A phenylalanine on a strand stood at the heart of this site on acyloxyacyl hydrolase from Gammaproteobacteria. Around it lay small alanine and glycine residues, a polar histidine and serine, and several loops.

The target sequence: MPVIGFPRHAVSFGLVPSVLACLLAPGPSVADDWELQSLSLRARVSEKTLLGEEAPEDFKEYDLSANVGLPWERYAASGWGVGTRVMASAGLLRGAGENALVVSAIPELTLGSEDGRFLLDLGAGGVLISRHRFGEQDFGGPFQFALTLGVRVPLYRRLGVGYRFLHYSDAGVNGPDTTGADFHMIEFSYR

The starting design, a 64-residue minibinder: MSEEEKEKKRKRLLRIIVENIMFYMFMFIYKDFFPEAISDEEAERLFDINLESFEERMERVLNE

In silico complex, binder last:
């Protein structure tokens, strides 16, 4: 008789090592065509939520990211088009007097100029956090899914400035009572 | 009932739906790009757990 309702900690346990290996060692066929497109620095600038209830304690997050282009892209003669990338990030999350390391890898679709000056991006990926409880906030486990939407415009030369939305959540995998967090961030990029 | 309660319910419904979409986006992308990260057995279990969680979360909100 199969075990229905598999322990949710067991799912997180199996998924965490797999995601770590993926974040640290890209597949051979994809790595040959990867191109570093930009680096970004970002910080949360709003405590409002879009997808969740406000947390009892304010969260802060500060990240560095590397945006690595994938070979699947198509640009029109105008110079505008669609592409793919992976946004790899590492940062610090603070809330309820607690600190955590956050690392993530988020595959994305991009729409923008071929030179990267203007960009709209949307992605979903994985996140590992070193702590999943912050006061009354419980993410449910060290692995979280991430959803992101970003926009970039040129600021000066190779510098860009933009907005990034990030949503972390286990999507209920660790139970119906876990919550996620929203981050509205300013993002500075160097291409 | 009140507009505040209706708005709160709408936000909860939106979150559940969007997080479910986020889960399927993740599974589709990572299974194809990083096939060694998630075995077929692990993927099947995750899809089953996600479905159970989605149904439970939706039922809770709809029966409030």
């Amino acid at each position: 008789m199969p075990v229905i309702g598999f322990p949710r900690h067991a799912v997180s346990f199996g998924l965490v090592p797999s995601v770590l290996a993926c974040l640290l060692a890209p597949g051979p066929s994809v790595a040959d065509d990867w191109e570093l497109q930009s680096l970004s620095l970002r910080a949360r600038v709003s405590e409002k939520t879009l997808l969740g209830e406000e947390a009892p304690e304010d969260f802060k997050e500060y990240d560095l990211s590397a945006n690595v282009g994938l070979p699947w892209e198509r640009y029109a003669a105008s110079g505008w088009g669609v592409g793919t990338r992976v946004m790899a990030s590492a940062g610090l999350l603070r809330g309820a007097g607690e600190n955590a390391l956050v690392v993530s890898a988020i595959p994305e679709l991009t729409l923008g100029s071929e030179d990267g000056r203007f960009l709209l991006d949307l992605g979903a990926g994985g996140v590992l956090i070193s702590r999943h409880r912050f006061g009354e906030q419980d993410f449910g486990g060290p692995f979280q899914f991430a959803l992101t939407l970003g926009v970039r415009v040129p600021l000066y030369r190779r510098l860009g400035v933009g907005y990034r939305f990030l949503h972390y959540s286990d999507a209920g995998v660790n139970g119906p009572d876990t919550t996620g967090a929203d981050f509205h961030m300013i993002e500075f990029s160097y291409r | 009932m009140s507009e505040e309660e209706k708005e709160k319910k709408r936000k909860r419904l939106l979150r559940i739906i969007v997080e479910n979409i986020m889960f399927y986006m993740f599974m589709f992308i990572y299974k194809d790009f990083f096939p060694e990260a998630i075995s077929d057995e692990e993927a099947e279990r995750l899809f089953d757990i996600n479905l159970e969680s989605f149904e439970e979360r939706m039922e809770r909100v709809l029966n409030e």

Nothing was measured in a laboratory: every structure was predicted, and every effect was judged from the computed interface.

Binder helix 1 ran from target L51 past that phenylalanine, F145, to P107, while helix 2 followed the target loop from A171 to D177. Each round altered the reference, meaning the best design so far, beginning with this one.

Round 1 combined L14I, F26L and Y30E and gave a far poorer predicted binder. In helix 1, L14 had touched target L51, F26 had covered G125, F143 and F145, and Y30 had hydrogen-bonded to the A105 backbone. Losing two aromatic rings may have cost packing, but the variant could not be placed reliably.

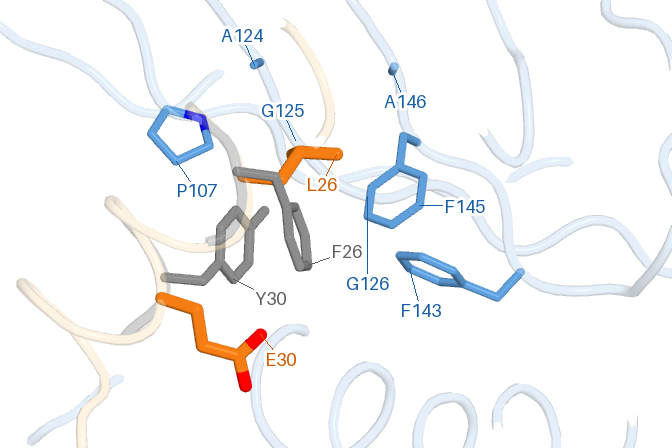
F26L and Y30E laid onto the earlier pose near target P107 and F145, with old side chains gray, new ones orange and target residues blue. Each close-up shows one of several predicted models, with close polar atoms joined by dashes; the text follows the consensus of the predictions, so the two can differ.

With F26Y and R57H in round 2, the modelled interface deteriorated. Tyrosine added a hydroxyl to the ring facing target F143 and F145, while histidine shortened a helix 2 residue that had bonded to the target's A171 backbone. No dependable pose emerged to show which mattered.

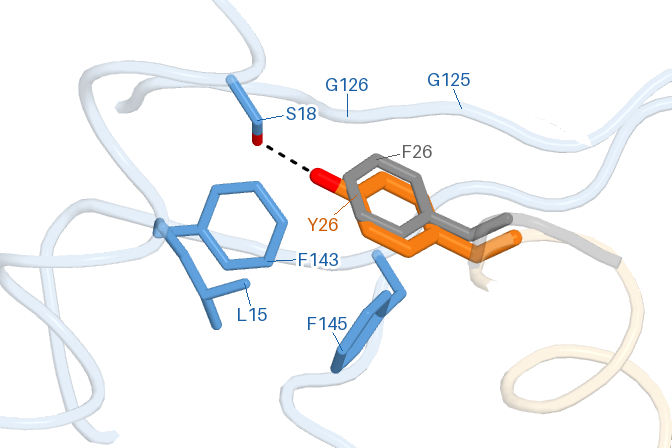
F26Y beside target G125, F143 and F145.

Round 3 tried M22L, F34V and A37S, yielding a poorer predicted binder. Binder M22 had rested on target F145, A146 and L147, and the binder's loop residues F34 and A37 on target C22. Branched or polar replacements may have fitted these surfaces less well, though their placement was uncertain.

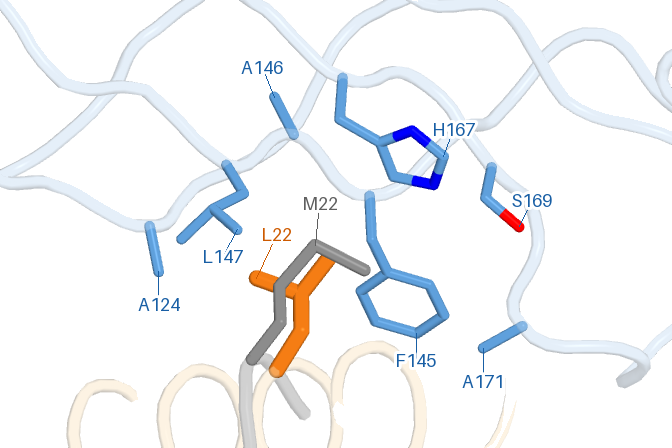
M22L among target F145, L147, H167 and S169.

In round 4, K11T and R57E made the modelled interface deteriorate sharply. Binder K11 had hydrogen-bonded to target T49, and R57 to the backbone of target A171. The new pose was unresolved, but threonine has less reach than lysine, and glutamate cannot replace arginine as a hydrogen-bond donor.

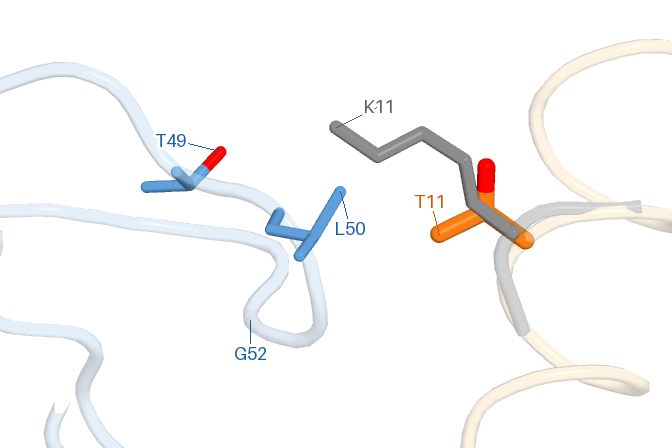
K11T near target T49, L50 and G52.

Round 5 introduced M22E and E56I, and this better predicted binder became the reference. Binder E22 kept methionine's packing against target F145, A146 and L147, adding hydrogen bonds to H167, S169 and the L147 backbone. On helix 2, I56 touched target P176 as glutamate had. Satisfying polar groups beside a hydrophobic patch plausibly explained the gain, although neither change was tested alone.

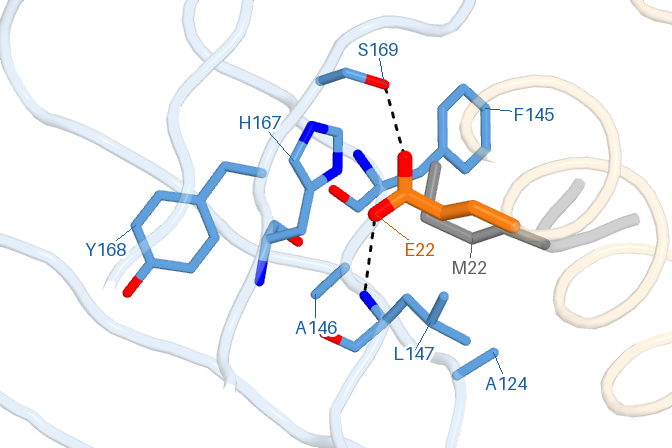
M22E with target F145, L147, H167 and S169.

E22W, Y30I and S53M produced a poorer predicted binder in round 6. The binder sat differently: W22 lay against target L122 and L147 to L149, bonding to the G123 backbone in place of glutamate's partners. Binder position 30 moved from target V19 to L109, and M53 only grazed the target, without serine's bond to the G172 backbone.

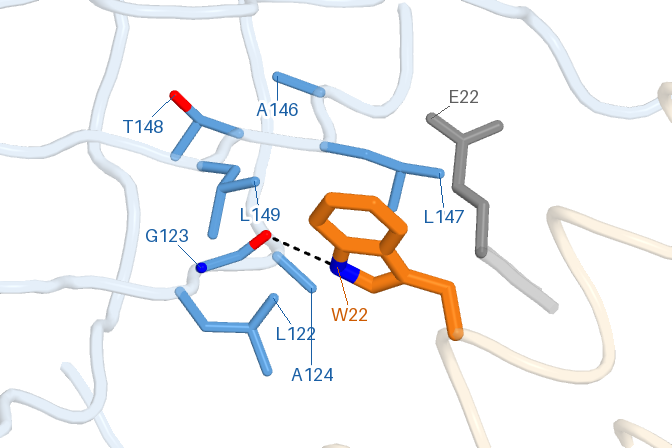
E22W near target L122, G123, L147 and L149.

Round 7 brought N20S, E44K and R45P; the modelled interface improved, and all three were carried forward. Position 20 in helix 1 and positions 44 and 45 in helix 2 made no lasting contact with the target before or after, so the contacts did not explain the gain.

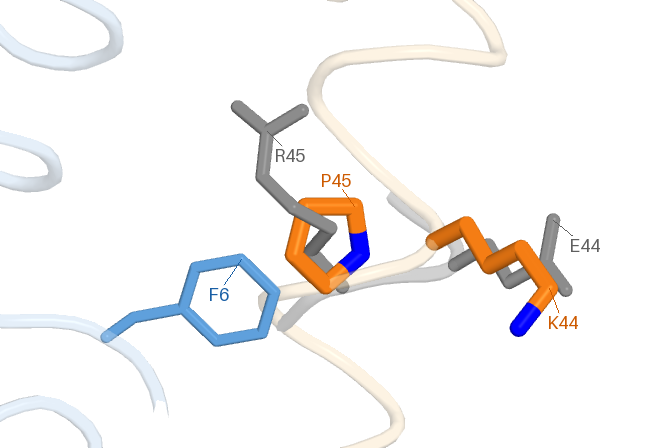
R45P and E44K with target F6.

After D48E and E55I in round 8, the modelled interface was about as good as before, and the reference stood. Neither helix 2 position engaged the target consistently in either form, which may explain the tolerance.

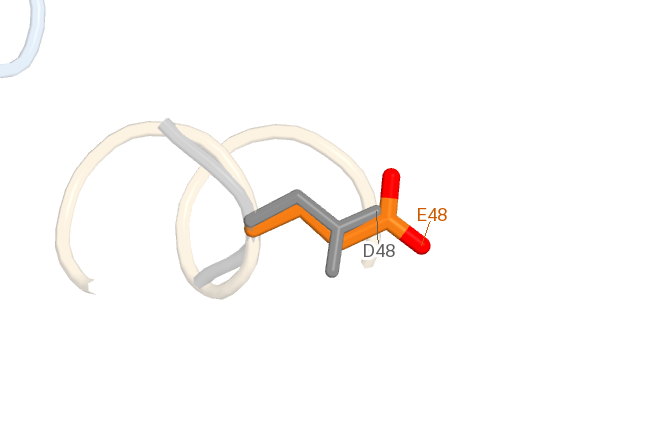
D48E, with no target residue near enough to draw.

Round 9 joined V18I, F26L and L46I in a much poorer predicted binder, with no trustworthy pose. Binder V18 had met target L51, F26 the patch around F145, and L46 the side chains of V11, L15 and V173. All three stayed hydrophobic, suggesting that shape mattered too. F26L had now appeared in two large losses, though never alone.

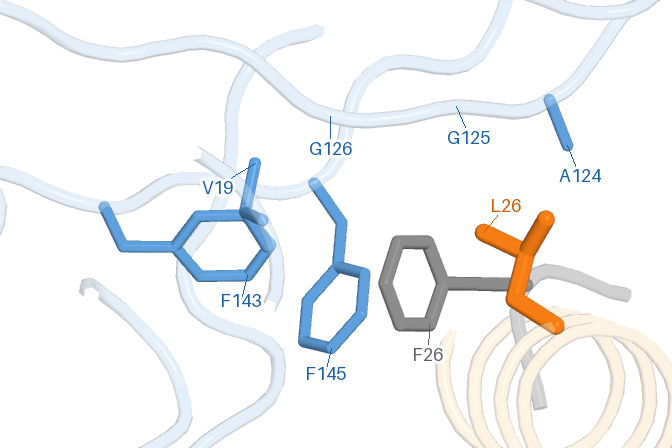
F26L beside target V19, G125, F143 and F145.

The modelled interface deteriorated greatly under round 10's E22F and S53A. Phenylalanine could not reproduce the bonds from binder E22 to target L147, H167 and S169, and alanine lacked the hydroxyl that had reached target G172. Those losses offered a likely reason, although the variant's position remained uncertain.

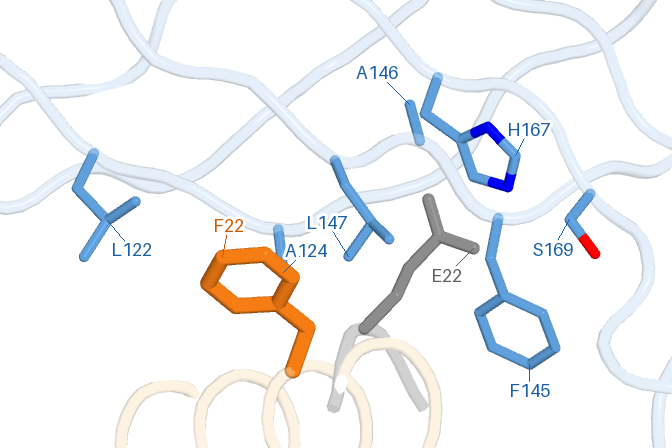
E22F among target F145, L147, H167 and S169.

Round 11 paired V18E with I29F and gave a far poorer predicted binder. Binder position 18 left target L51 for H167 and brought a negative charge close to D182. F29 extended isoleucine's contacts with target P107 and A124 to neighbours including L109 and L122. Charge repulsion and the lost leucine contact may have outweighed that broader packing.

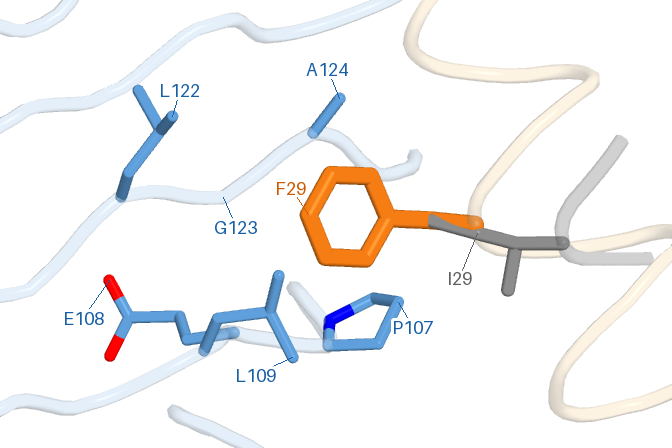
I29F against target P107, L109, L122 and A124.

In round 12, I49V, S53Q and R57T caused a steep deterioration of the modelled interface. On helix 2, I49 had touched target F6 and V173, S53 had bonded to the G172 backbone, and R57 to the backbone of G175, P176 and T178. No reliable pose remained, perhaps because such bonds depend on side-chain length.

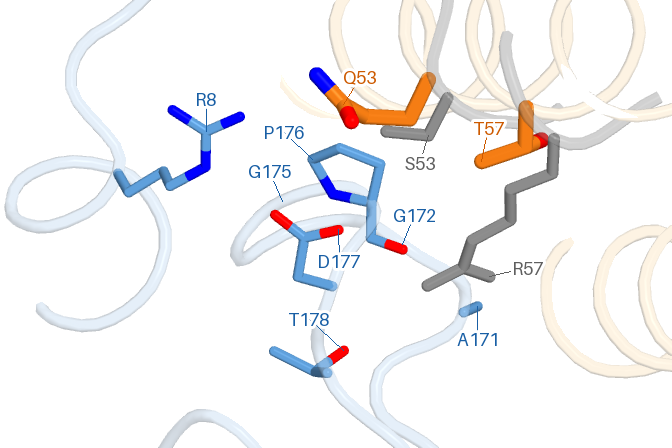
R57T and S53Q beside target G172, G175, P176 and T178.

P45N and I49W, in round 13, made a much poorer predicted binder. Binder N45 brushed target P7 and H9, while W49 spread across I4 to P7, G172 and V173. The pose shifted, and target H167 bonded to binder E19 instead of E22. The bulky indole may have won its local contacts at the expense of the overall fit.

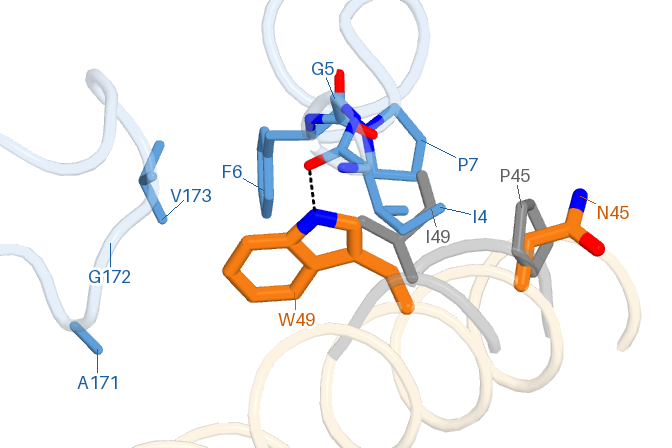
I49W and P45N near target I4, F6, P7 and V173, with the old binder laid onto the new pose.

Round 14 tested F26N and I29L, giving a comparable predicted binder that was not retained. Binder N26 gave up target V19 and F143 but stayed against F145 and bonded to the backbone of G125 and A146. L29 kept target P107 and lost A124. The new hydrogen bonds seemingly compensated for reduced packing.

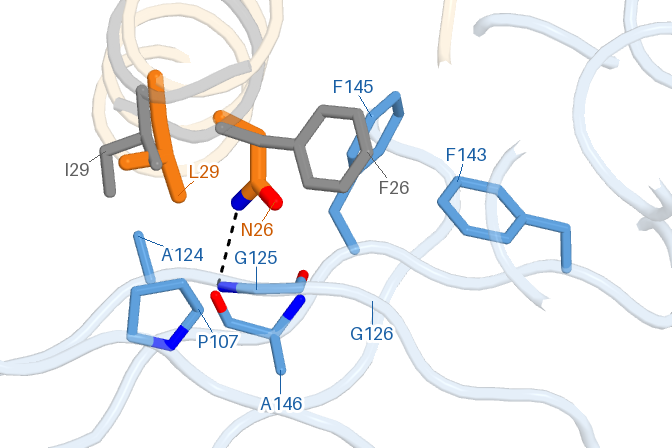
F26N and I29L with target P107, G125, F145 and A146.

With K11R and R60S in round 15, the modelled interface deteriorated. Binder R11 still touched target G52 and added a bond to the T49 backbone. S60, however, lost arginine's contact with target P176 and its salt bridge to D177, which looked the likelier cause.

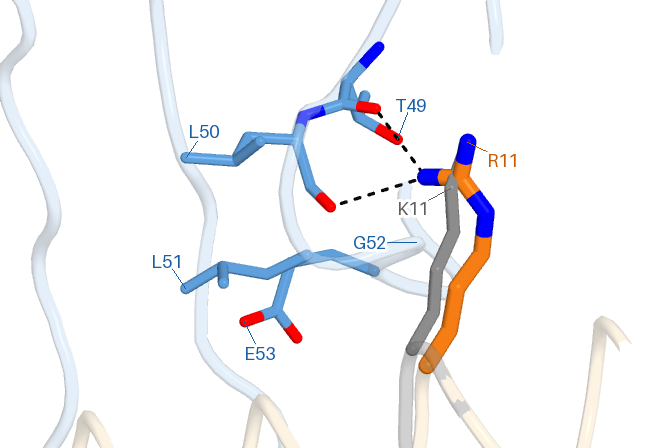
K11R near target T49, G52 and E53.

Round 16 combined F26T and I49F into a better predicted binder, the new reference. Binder T26 lay against target A124, G125 and F145 and bonded to the G125 backbone, while F49 kept target V173 but not F6. Elsewhere, binder M27 reached target F145, and Y30 bonded to the G126 backbone. Glycine leaves a strand's backbone accessible, which may have suited a small polar side chain, although the two changes were not separated.

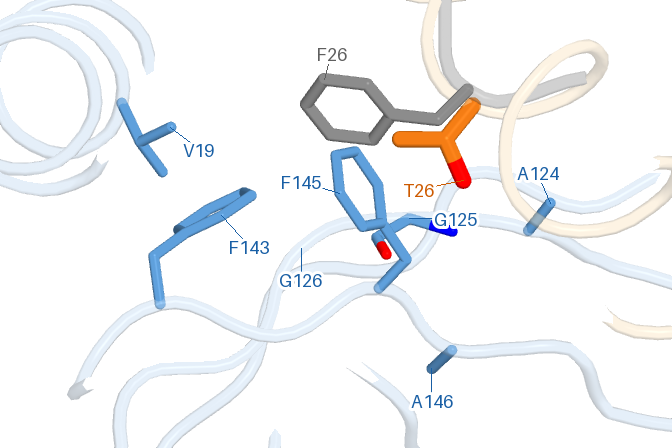
F26T beside target A124, G125, G126 and F145.

That design was the best overall and a far better predicted binder than the start, carrying N20S, M22E, F26T, E44K, R45P, I49F and E56I.

Its sequence: MSEEEKEKKRKRLLRIIVESIEFYMTMFIYKDFFPEAISDEEAKPLFDFNLESFEIRMERVLNE

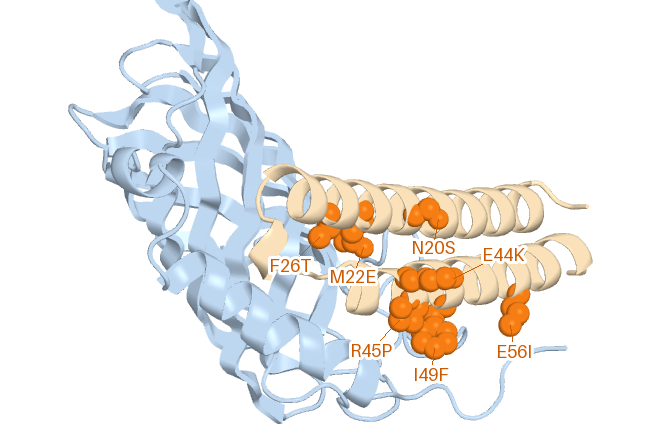
The whole final complex, with the target pale blue, the binder pale orange and side chains that differ from the start as orange spheres.

Against this target, the predictions favored hydrophobic packing interspersed with well-placed hydrogen bonds. On binder helix 1, that meant valine at 18 against target L51, glutamate at 22 for S169 and the L147 backbone, and tyrosine at 30 by P107. Position 26 accepted phenylalanine or a small polar residue able to bond to target G125, with threonine in the best design. On helix 2, they favored isoleucine or phenylalanine at 49 against target V173, serine at 53 for G172, and arginines at 57 and 60 for the loop backbone and D177. The choices to avoid, each seen only alongside other changes, were aromatics at 22, leucine at 26, an acid at 18, tryptophan at 49, and replacements for S53 or either of those arginines.